# Substitutions in a nanobody modelled against a bacterial DUF305 domain-containing protein

Target sequence: MNTRIAPILTLALAMSAIGSAQAQTAQTQPATDCSANALHAIVEQGNMMAADQKTSGDVDHDAMMMMAAHNKAASDLAEFEMRCGKSQKAKDAAKQAYDSNREQMTMLQKLLETGP

Starting nanobody sequence: QVQLVESGGGSVQAGGSLRLSCAASGYTDGILQRAWFRQAPGKGDERVAVIYAGNGDTNYADSVKGRFTISQDNAKNTVYLQMNSLKPEDTALYYCASVTFLGGGSFEENWGQGTQVTVSS

The predicted pose of the binder on its target:
Amino acid sequence: MNTRIAPILTLALAMSAIGSAQAQTAQTQPATDCSANALHAIVEQGNMMAADQKTSGDVDHDAMMMMAAHNKAASDLAEFEMRCGKSQKAKDAAKQAYDSNREQMTMLQKLLETGP
Amino acid sequence: QVQLVESGGGSVQAGGSLRLSCAASGYTDGILQRAWFRQAPGKGDERVAVIYAGNGDTNYADSVKGRFTISQDNAKNTVYLQMNSLKPEDTALYYCASVTFLGGGSFEENWGQGTQVTVSS
């Protein structure tokens, strides 16, 4: 049986543990990494989270969980652009995407909370 | 993070009954649903029952409908699976799961380690 370690993956995404060896006790530092590697890591995290979903025999449940993983990655990319971007037009577009993704996550939460 | 611990598994003859328990601890306020899955040898995972936190509704796999009942005791953060009229094909590792909303657009699935159920002819 697999144990889902989403919190561990979330901590790995924060990536602050490597840059701050002295502050490793439960502390998470916001990442300020604007590198191409940091950008690609967000997409890889979302792909891994979606691929790690067990199939439950309920296609509605499975699809909703996979949509949630990809939507999270899209939100993280939008946040990356808002923090690291150089173009105000692109940053504005990222904010719109972020807000839309938050609305979608709210709808997914309700579906997962009450059933389809 | 939510920690899930199952108990109540064992061996029983066909036609018998067992009741499984799954206690949750840790961050339980965001739990959206709780479920029982099973994995028979050489087969994939099957969600046999789910209970939704938002409305208390339940759903069952066709293979167990009418024989299994999921229930919860919110004061104990525990869900149960009552399994009646057990058949040899119900033999599997049974484990519980939760889907939890973490905020910030994140959801998490958590899984227990499982408890073995063996149904003999």
């Amino acid at each position: 049986m697999n144990t889902r370690i989403a919190p561990i993956l979330t901590l790995a995404l924060a990536m602050s543990a490597i840059g701050s060896a002295q502050a490793q006790t439960a502390q998470t530092q916001p990442a300020t990494d604007c590198s191409a590697n940091a950008l690609h890591a967000i997409v890889e995290q979302g792909n891994m989270m979606a691929a790690d979903q067990k199939t439950s025999g309920d296609v509605d449940h499975d699809a909703m969980m996979m949509m949630a993983a990809h939507n999270k990655a899209a939100s993280d990319l939008a946040e990356f652009e808002m923090r690291c971007g150089k173009s105000q037009k692109a940053k504005d577009a990222a904010k719109q995407a972020y807000d839309s993704n938050r609305e979608q996550m709210t709808m997914l939460q309700k579906l997962l909370e009450t059933g389809p | 993070q939510v920690q899930l611990v199952e108990s109540g598994g064992g061996s029983v003859q066909a036609g018998g009954s067992l009741r499984l328990s799954c206690a949750a601890s840790g961050y339980t306020d965001g739990i959206l649903q709780r479920a029982w899955f099973r994995q028979a040898p050489g087969k994939g995972d099957e969600r046999v029952a789910v209970i939704y936190a938002g409305n208390g509704d339940t759903n069952y796999a066709d293979s167990v409908k009418g024989r299994f009942t999921i229930s919860q005791d919110n004061a104990k953060n525990t869900v149960y699976l009552q399994m009646n009229s057990l058949k040899p094909e119900d033999t599997a590792l049974y484990y519980c799961a939760s889907v939890t909303f973490l905020g910030g657009g994140s959801f998490e699935e958590n899984w227990g380690q499982g408890t073995q159920v063996t149904v003999s002819s």

The starting nanobody, the binder, lies across helices and loops of the bacterial DUF305 protein. CDR1 and CDR2 meet the target's Gln109–Gly115 stretch, CDR3 reaches helical residues including Met65, Ala68 and Met105, and the framework meets the Lys54–Asp58 loop. Numbering is sequential along each chain, not by an antibody scheme.

All structures and binding outcomes here are computed predictions, and none has been measured. Each candidate is made from and compared with the baseline, the best design so far.

## 1. L32Y + G104T

The calculation strongly disfavors L32Y + G104T. In the baseline, CDR1 Leu32 rests against the target's Gln109, Leu112 and Glu113, while CDR3 Gly104 only grazes target Arg102. Both substitutions add bulk, but the candidate has no reliable placement, so contacts cannot explain the result.

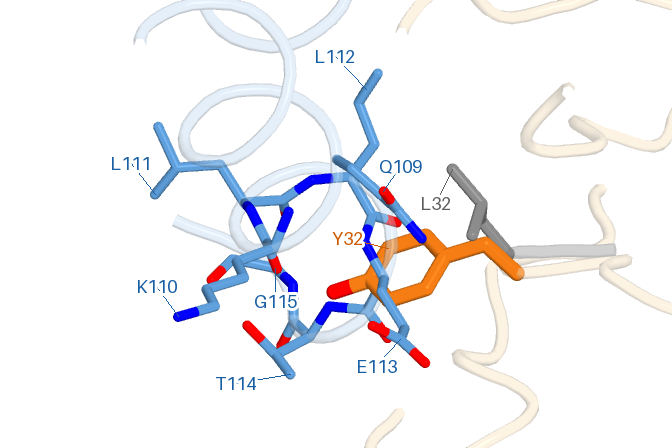
L32Y is overlaid on the earlier pose near target Gln109, Leu112 and Glu113, with the old side chain gray, the new one orange and target residues blue. Dashes in these pictures mark polar contacts in a single prediction; the text counts only contacts that most of the models share.

## 2. F107I + E109Q

F107I + E109Q is favored by the calculation and becomes the baseline. In CDR3, Ile107 keeps the phenylalanine's contacts with target Ala68, Met105, Leu108, Gln109 and Leu112 and adds Met65, suggesting that a branched aliphatic group suits this largely nonpolar patch. The binder's new Gln109 stays against target Met65 but lacks the glutamate's salt bridge to Arg4 and hydrogen bond to His61.

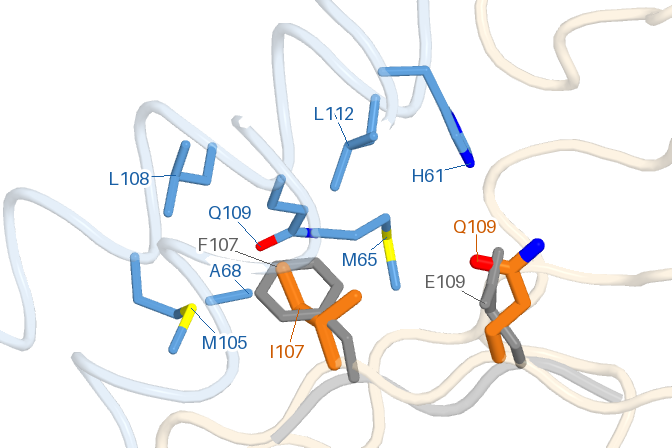
F107I + E109Q is shown with target His61, Met65, Ala68, Met105 and Leu112.

## 3. Q33T + Y52H + G104D

Q33T + Y52H + G104D is strongly disfavored. In the baseline, CDR1 Gln33 hydrogen-bonds to the backbone of target Leu112, and CDR2 Tyr52 covers target Glu113–Gly115. Shorter side chains may serve these roles poorly, but without a dependable pose neither they nor Asp104 can be singled out.

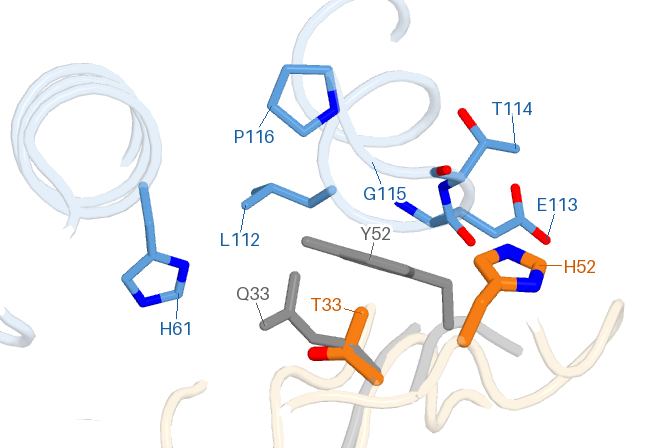
Y52H and Q33T are overlaid on the earlier pose beside target Leu112–Pro116.

## 4. G104D + I107F

The calculation disfavors G104D + I107F. Binder Asp104 only brushes target Lys72, as the glycine does, and the restored Phe107 gives up target Met65. This fits a preference for isoleucine, although the substitutions are not separated.

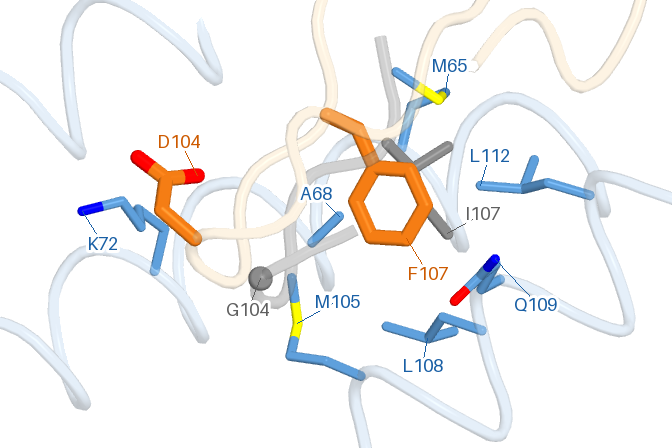
I107F + G104D is shown with target Met65, Ala68, Lys72 and Met105.

## 5. D57R + G104D + S106T

D57R + G104D + S106T is favored and carried forward. CDR2 Asp57 has no lasting contact, whereas the longer Arg57 hydrogen-bonds to the backbone of target Thr114 and Gly115, plausibly securing the chain's end. Asp104 remains marginal, and Thr106 trades the serine's packing against target Lys72 for glancing contact with it and Met49. Binder Gln109 gains a hydrogen bond to target His61, while binder Asp45 and Ile107 lose target Lys54 and Leu108, respectively.

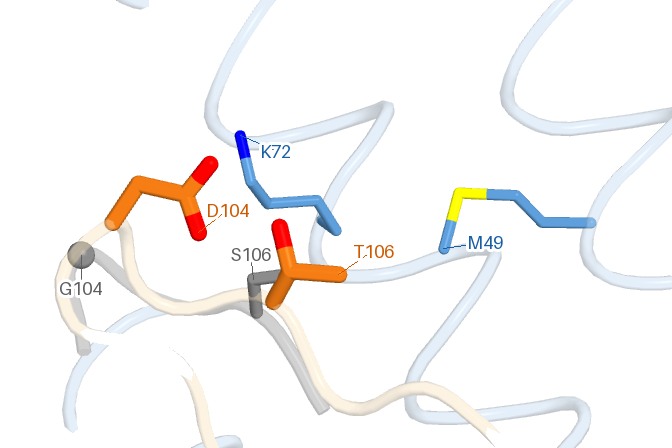
S106T and G104D are shown with target Met49 and Lys72.

## 6. F101L + T106Y + E108K

The calculation favors F101L + T106Y + E108K, making it the new baseline. Unlike the threonine, Tyr106 spreads over target Gln45, Gly46, Met49, Ala69 and Lys72 and hydrogen-bonds to the Gly46 backbone. Where Glu108 only skims target Met65, Lys108 lies along Met49 and forms a salt bridge with Asp52. Leu101 has less contact with target Gln109 than the phenylalanine, and binder Asp104 gains a backbone hydrogen bond with target Lys72. The ring and the charge pair are both plausible contributors.

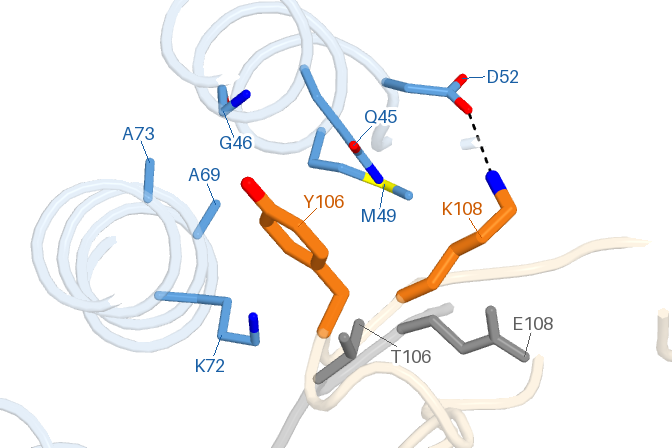
T106Y and E108K are shown with target Gln45, Gly46, Met49, Asp52 and Lys72.

## 7. Y52L + G54D + N55D

Y52L + G54D + N55D is strongly disfavored by the calculation. In CDR2, Leu52 no longer reaches target Gly115, and Asp55 loses the asparagine's packing and hydrogen bond with Thr114. Gly54's backbone-to-backbone bond with target Glu113 gives way to a close approach of like charges. A new salt bridge from binder Asp104 to target Lys72 apparently cannot compensate.

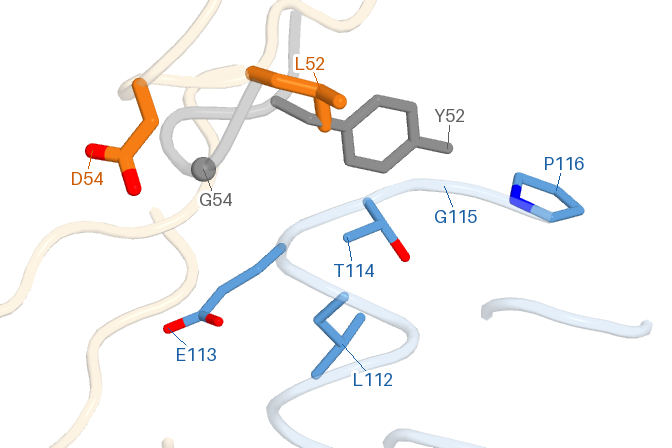
Y52L and G54D are shown beside target Leu112–Pro116.

## 8. L32M + A53S

With L32M + A53S the calculation is essentially unchanged, and the baseline stays. Met32 keeps target Gln109 and Glu113 but loses Leu112, while Ser53, like the alanine, hardly meets Glu113. Binder Leu101 gains packing against target Gln109 as Ile107 loses it and Met105, perhaps an even trade.

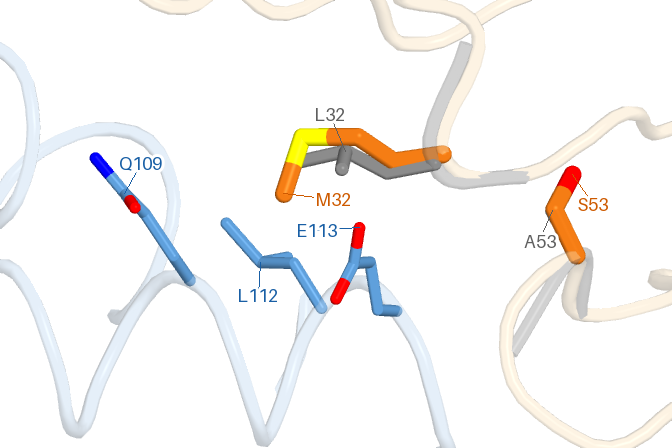
L32M + A53S is shown with target Gln109, Leu112 and Glu113.

## 9. V99G + L101A

Shrinking CDR3 side chains through V99G + L101A is strongly disfavored. Gly99 loses most of the valine's contact with target Met65, although Ala101 settles against target Gln109. The binder's hydrogen bonds from Gln33 to target Leu112 and from Arg47 to target Ser56 and His61 also disappear, suggesting that the removed bulk supports the wider interface.

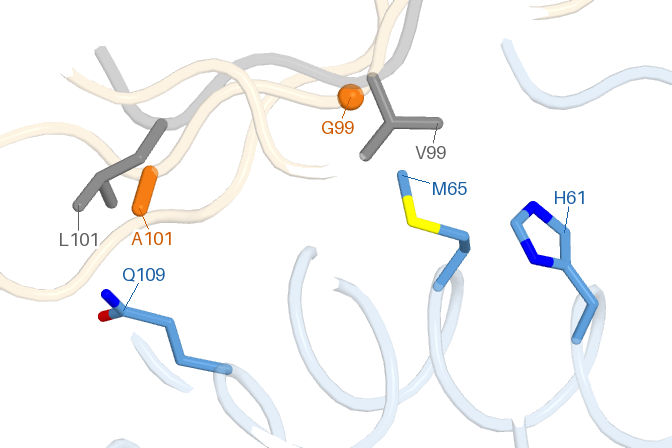
V99G + L101A is shown with target His61, Met65 and Gln109.

## 10. L32M + A53S + G103P

L32M + A53S + G103P is neither favored nor disfavored, and is not kept. Met32 here retains all the leucine's partners, Ser53 stays peripheral, and neither glycine nor proline at binder position 103 steadily touches the target. Comparison with candidate 8 suggests that the proline is tolerated without benefit.

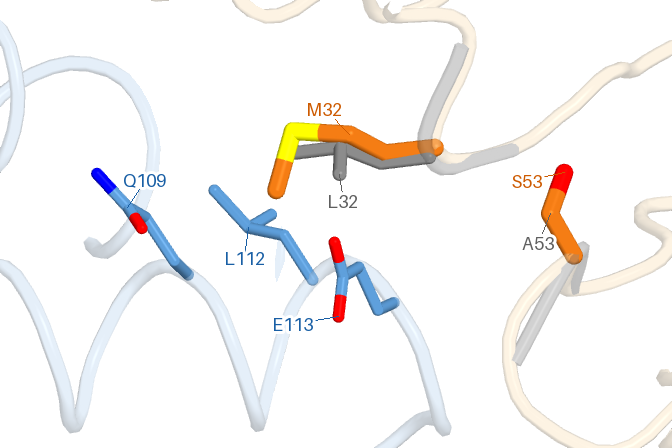
L32M and A53S are shown beside target Gln109, Leu112 and Glu113.

## 11. Y106Q + K108Q

The calculation disfavors Y106Q + K108Q. Gln106 keeps only target Met49 and Lys72 from the tyrosine's footprint, and neutral Gln108 loses Met49 and the Asp52 salt bridge. Framework Trp111 also leaves target Asp52 and Gln53. Glutamine seems to replace neither a broad ring nor a positive charge well.

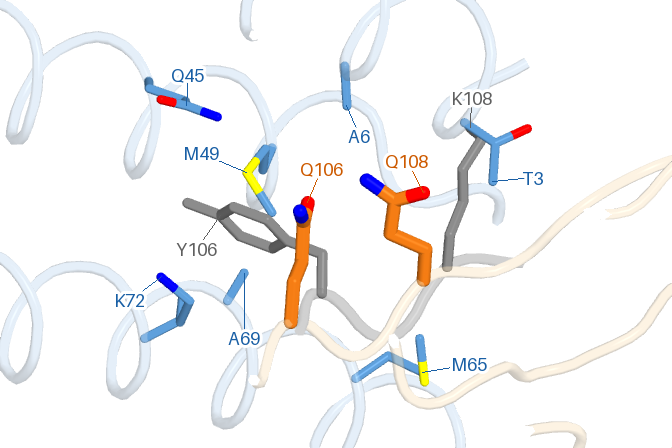
Y106Q + K108Q is shown with target Gln45, Met49, Met65, Ala69 and Lys72.

## 12. L32F + G54R + N55S

L32F + G54R + N55S is disfavored. Arg54 forms a salt bridge with target Glu113 in place of the glycine's backbone bond, while Phe32 loses target Gln109 and Ser55 loses Thr114. Binder Ile107 also slips from target Ala68 and Met105. The added charge pair appears not to repay these losses.

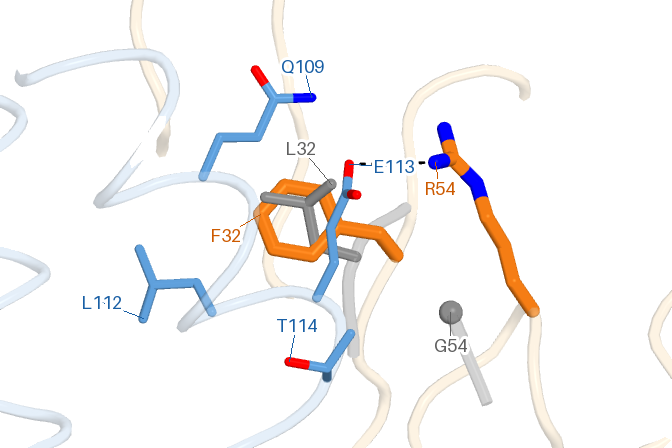
L32F and G54R are shown with target Gln109, Leu112, Glu113 and Thr114.

## 13. Y106T + Q109K

For Y106T + Q109K, the calculation is strongly unfavorable. Thr106 surrenders the tyrosine's footprint, only skimming target Met49 and Lys72. Binder Lys109 meets target His61 and Met65, whereas the glutamine touches Gln53 and bonds to the Lys54 backbone. Binder Lys108 also loses its salt bridge, so the cost may be spread across CDR3.

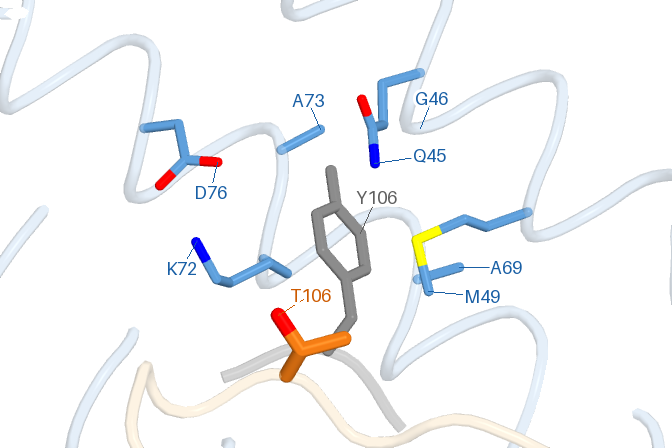
Y106T is shown with target Gln45, Gly46, Met49, Ala69 and Lys72.

## 14. Q33T + G105D + K108V

The calculation strongly disfavors Q33T + G105D + K108V. The substitutions remove the side chains that bond to target Leu112 and Asp52, and put a charge where binder Gly105 lies near target Lys72 and Met105. No trustworthy pose emerges, leaving the cause unresolved.

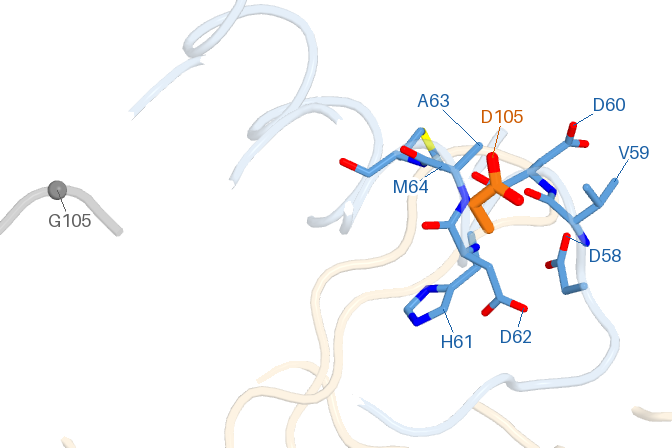
G105D is overlaid on the earlier pose, with target Asp58–Met64 drawn.

## 15. Y52W + G105R

Y52W + G105R is strongly disfavored. The binder shifts, and neither Trp52 nor Arg105 holds a steady contact, so the tyrosine's coverage of target Glu113–Gly115 is lost. Hydrogen bonds with target His61 and Lys72 go too. Either larger side chain may be too bulky for the original arrangement.

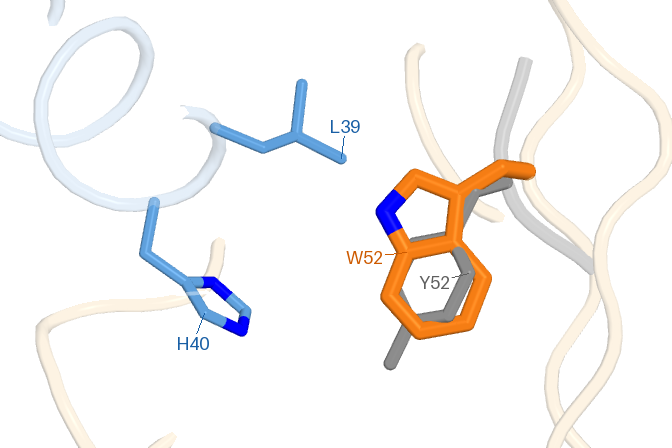
Y52W is shown with the old binder overlaid on the new pose, near target Leu39 and His40.

## 16. G54S + D104E + Q109F

G54S + D104E + Q109F is also strongly disfavored by the calculation. Ser54 still bonds to the backbone of target Glu113, and Glu104 keeps the backbone bond with target Lys72. Phe109 rests against target Gln53 and Lys54 but lacks the glutamine's hydrogen bond. Binder Tyr106 also loses target Gln45 and Gly46, which may matter more than the modest local changes.

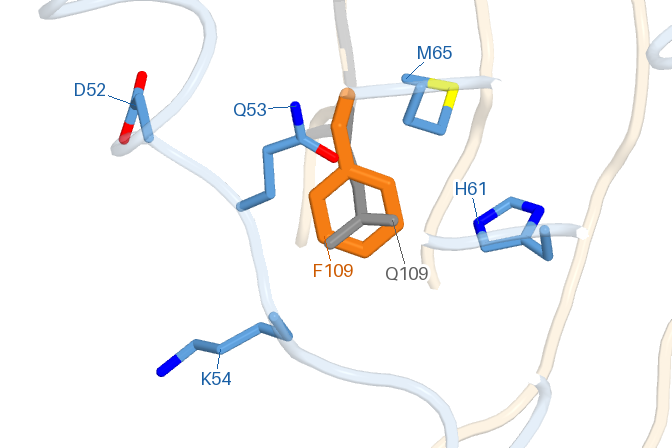
Q109F is shown with target Asp52, Gln53, Lys54, His61 and Met65.

## 17. Q33N + I107F + K108Q

The calculation weighs heavily against Q33N + I107F + K108Q. Asn33 preserves the bond to target Leu112, and Phe107 matches the isoleucine's contacts, this time including Met65. Gln108 loses the salt bridge, and binder Tyr95, Gln109 and Trp111 shed contacts with target Asp52–Lys54. A looser hold on that loop is a possible cause.

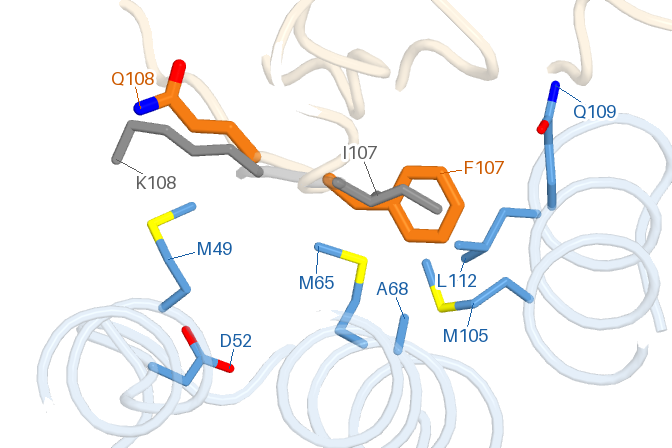
I107F and K108Q are shown with target Met49, Asp52, Met65, Ala68 and Leu112.

## 18. Y52R + D104T + Y106K

Y52R + D104T + Y106K is strongly disfavored. Arg52 keeps the tyrosine's partners, but Thr104 loses the backbone bond with target Lys72. Lys106 retains only target Met49 and Lys72, placing a positive charge beside another. The loss of the ring is again a plausible contributor.

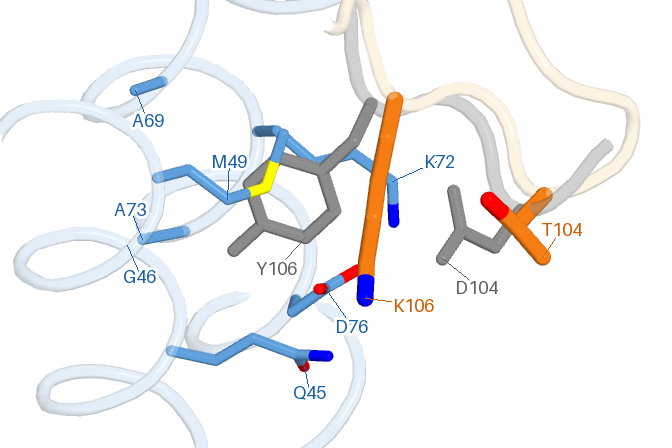
Y106K and D104T are shown with target Gln45, Gly46, Met49, Ala69 and Lys72.

## Final design and the target's preferences

Candidate 6 is the best overall. It carries D57R + F101L + G104D + S106Y + F107I + E108K + E109Q, has a confidently modelled interface, and is strongly favored over the start by the calculation.

Final nanobody sequence: QVQLVESGGGSVQAGGSLRLSCAASGYTDGILQRAWFRQAPGKGDERVAVIYAGNGRTNYADSVKGRFTISQDNAKNTVYLQMNSLKPEDTALYYCASVTLLGDGYIKQNWGQGTQVTVSS

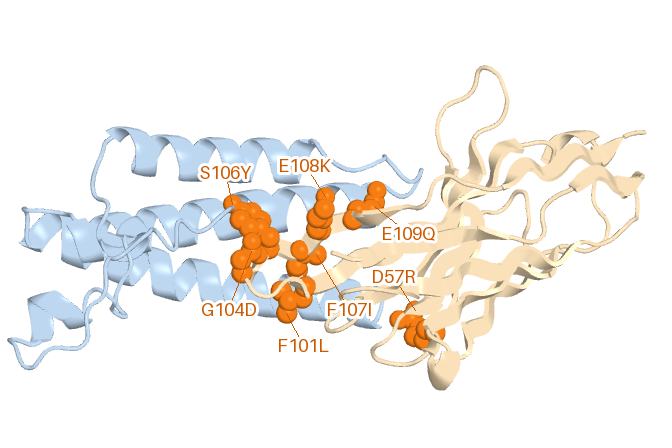
The final complex shows the target in pale blue, the binder in pale orange and side chains that differ from the start as orange spheres.

Because substitutions come in groups, individual preferences are inferences. In CDR3, the predictions favor tyrosine at 106 to cover the target surface around Gly46 and Met49, and branched nonpolar residues at 99 and 107 against target Met65 and its neighbors. They also favor lysine at 108 opposite target Asp52, and glutamine at 109 to bond with the adjoining loop.

At the target's chain end, the predictions favor keeping binder Gln33, Gly54 and Asn55 and adding Arg57, all of which bond to the target backbone. Tyr52 and a flexible nonpolar residue at 32, leucine or methionine, supply the packing. Framework Phe37, Asp45, Arg47, Tyr95 and Trp111, never varied, meet the target's Asp52–Asp58 loop.

The predictions argue against replacing binder Tyr52, Tyr106 or Lys108, placing an acid beside target Glu113, shrinking binder positions 99 and 101 together, or putting large or charged groups at binder position 105.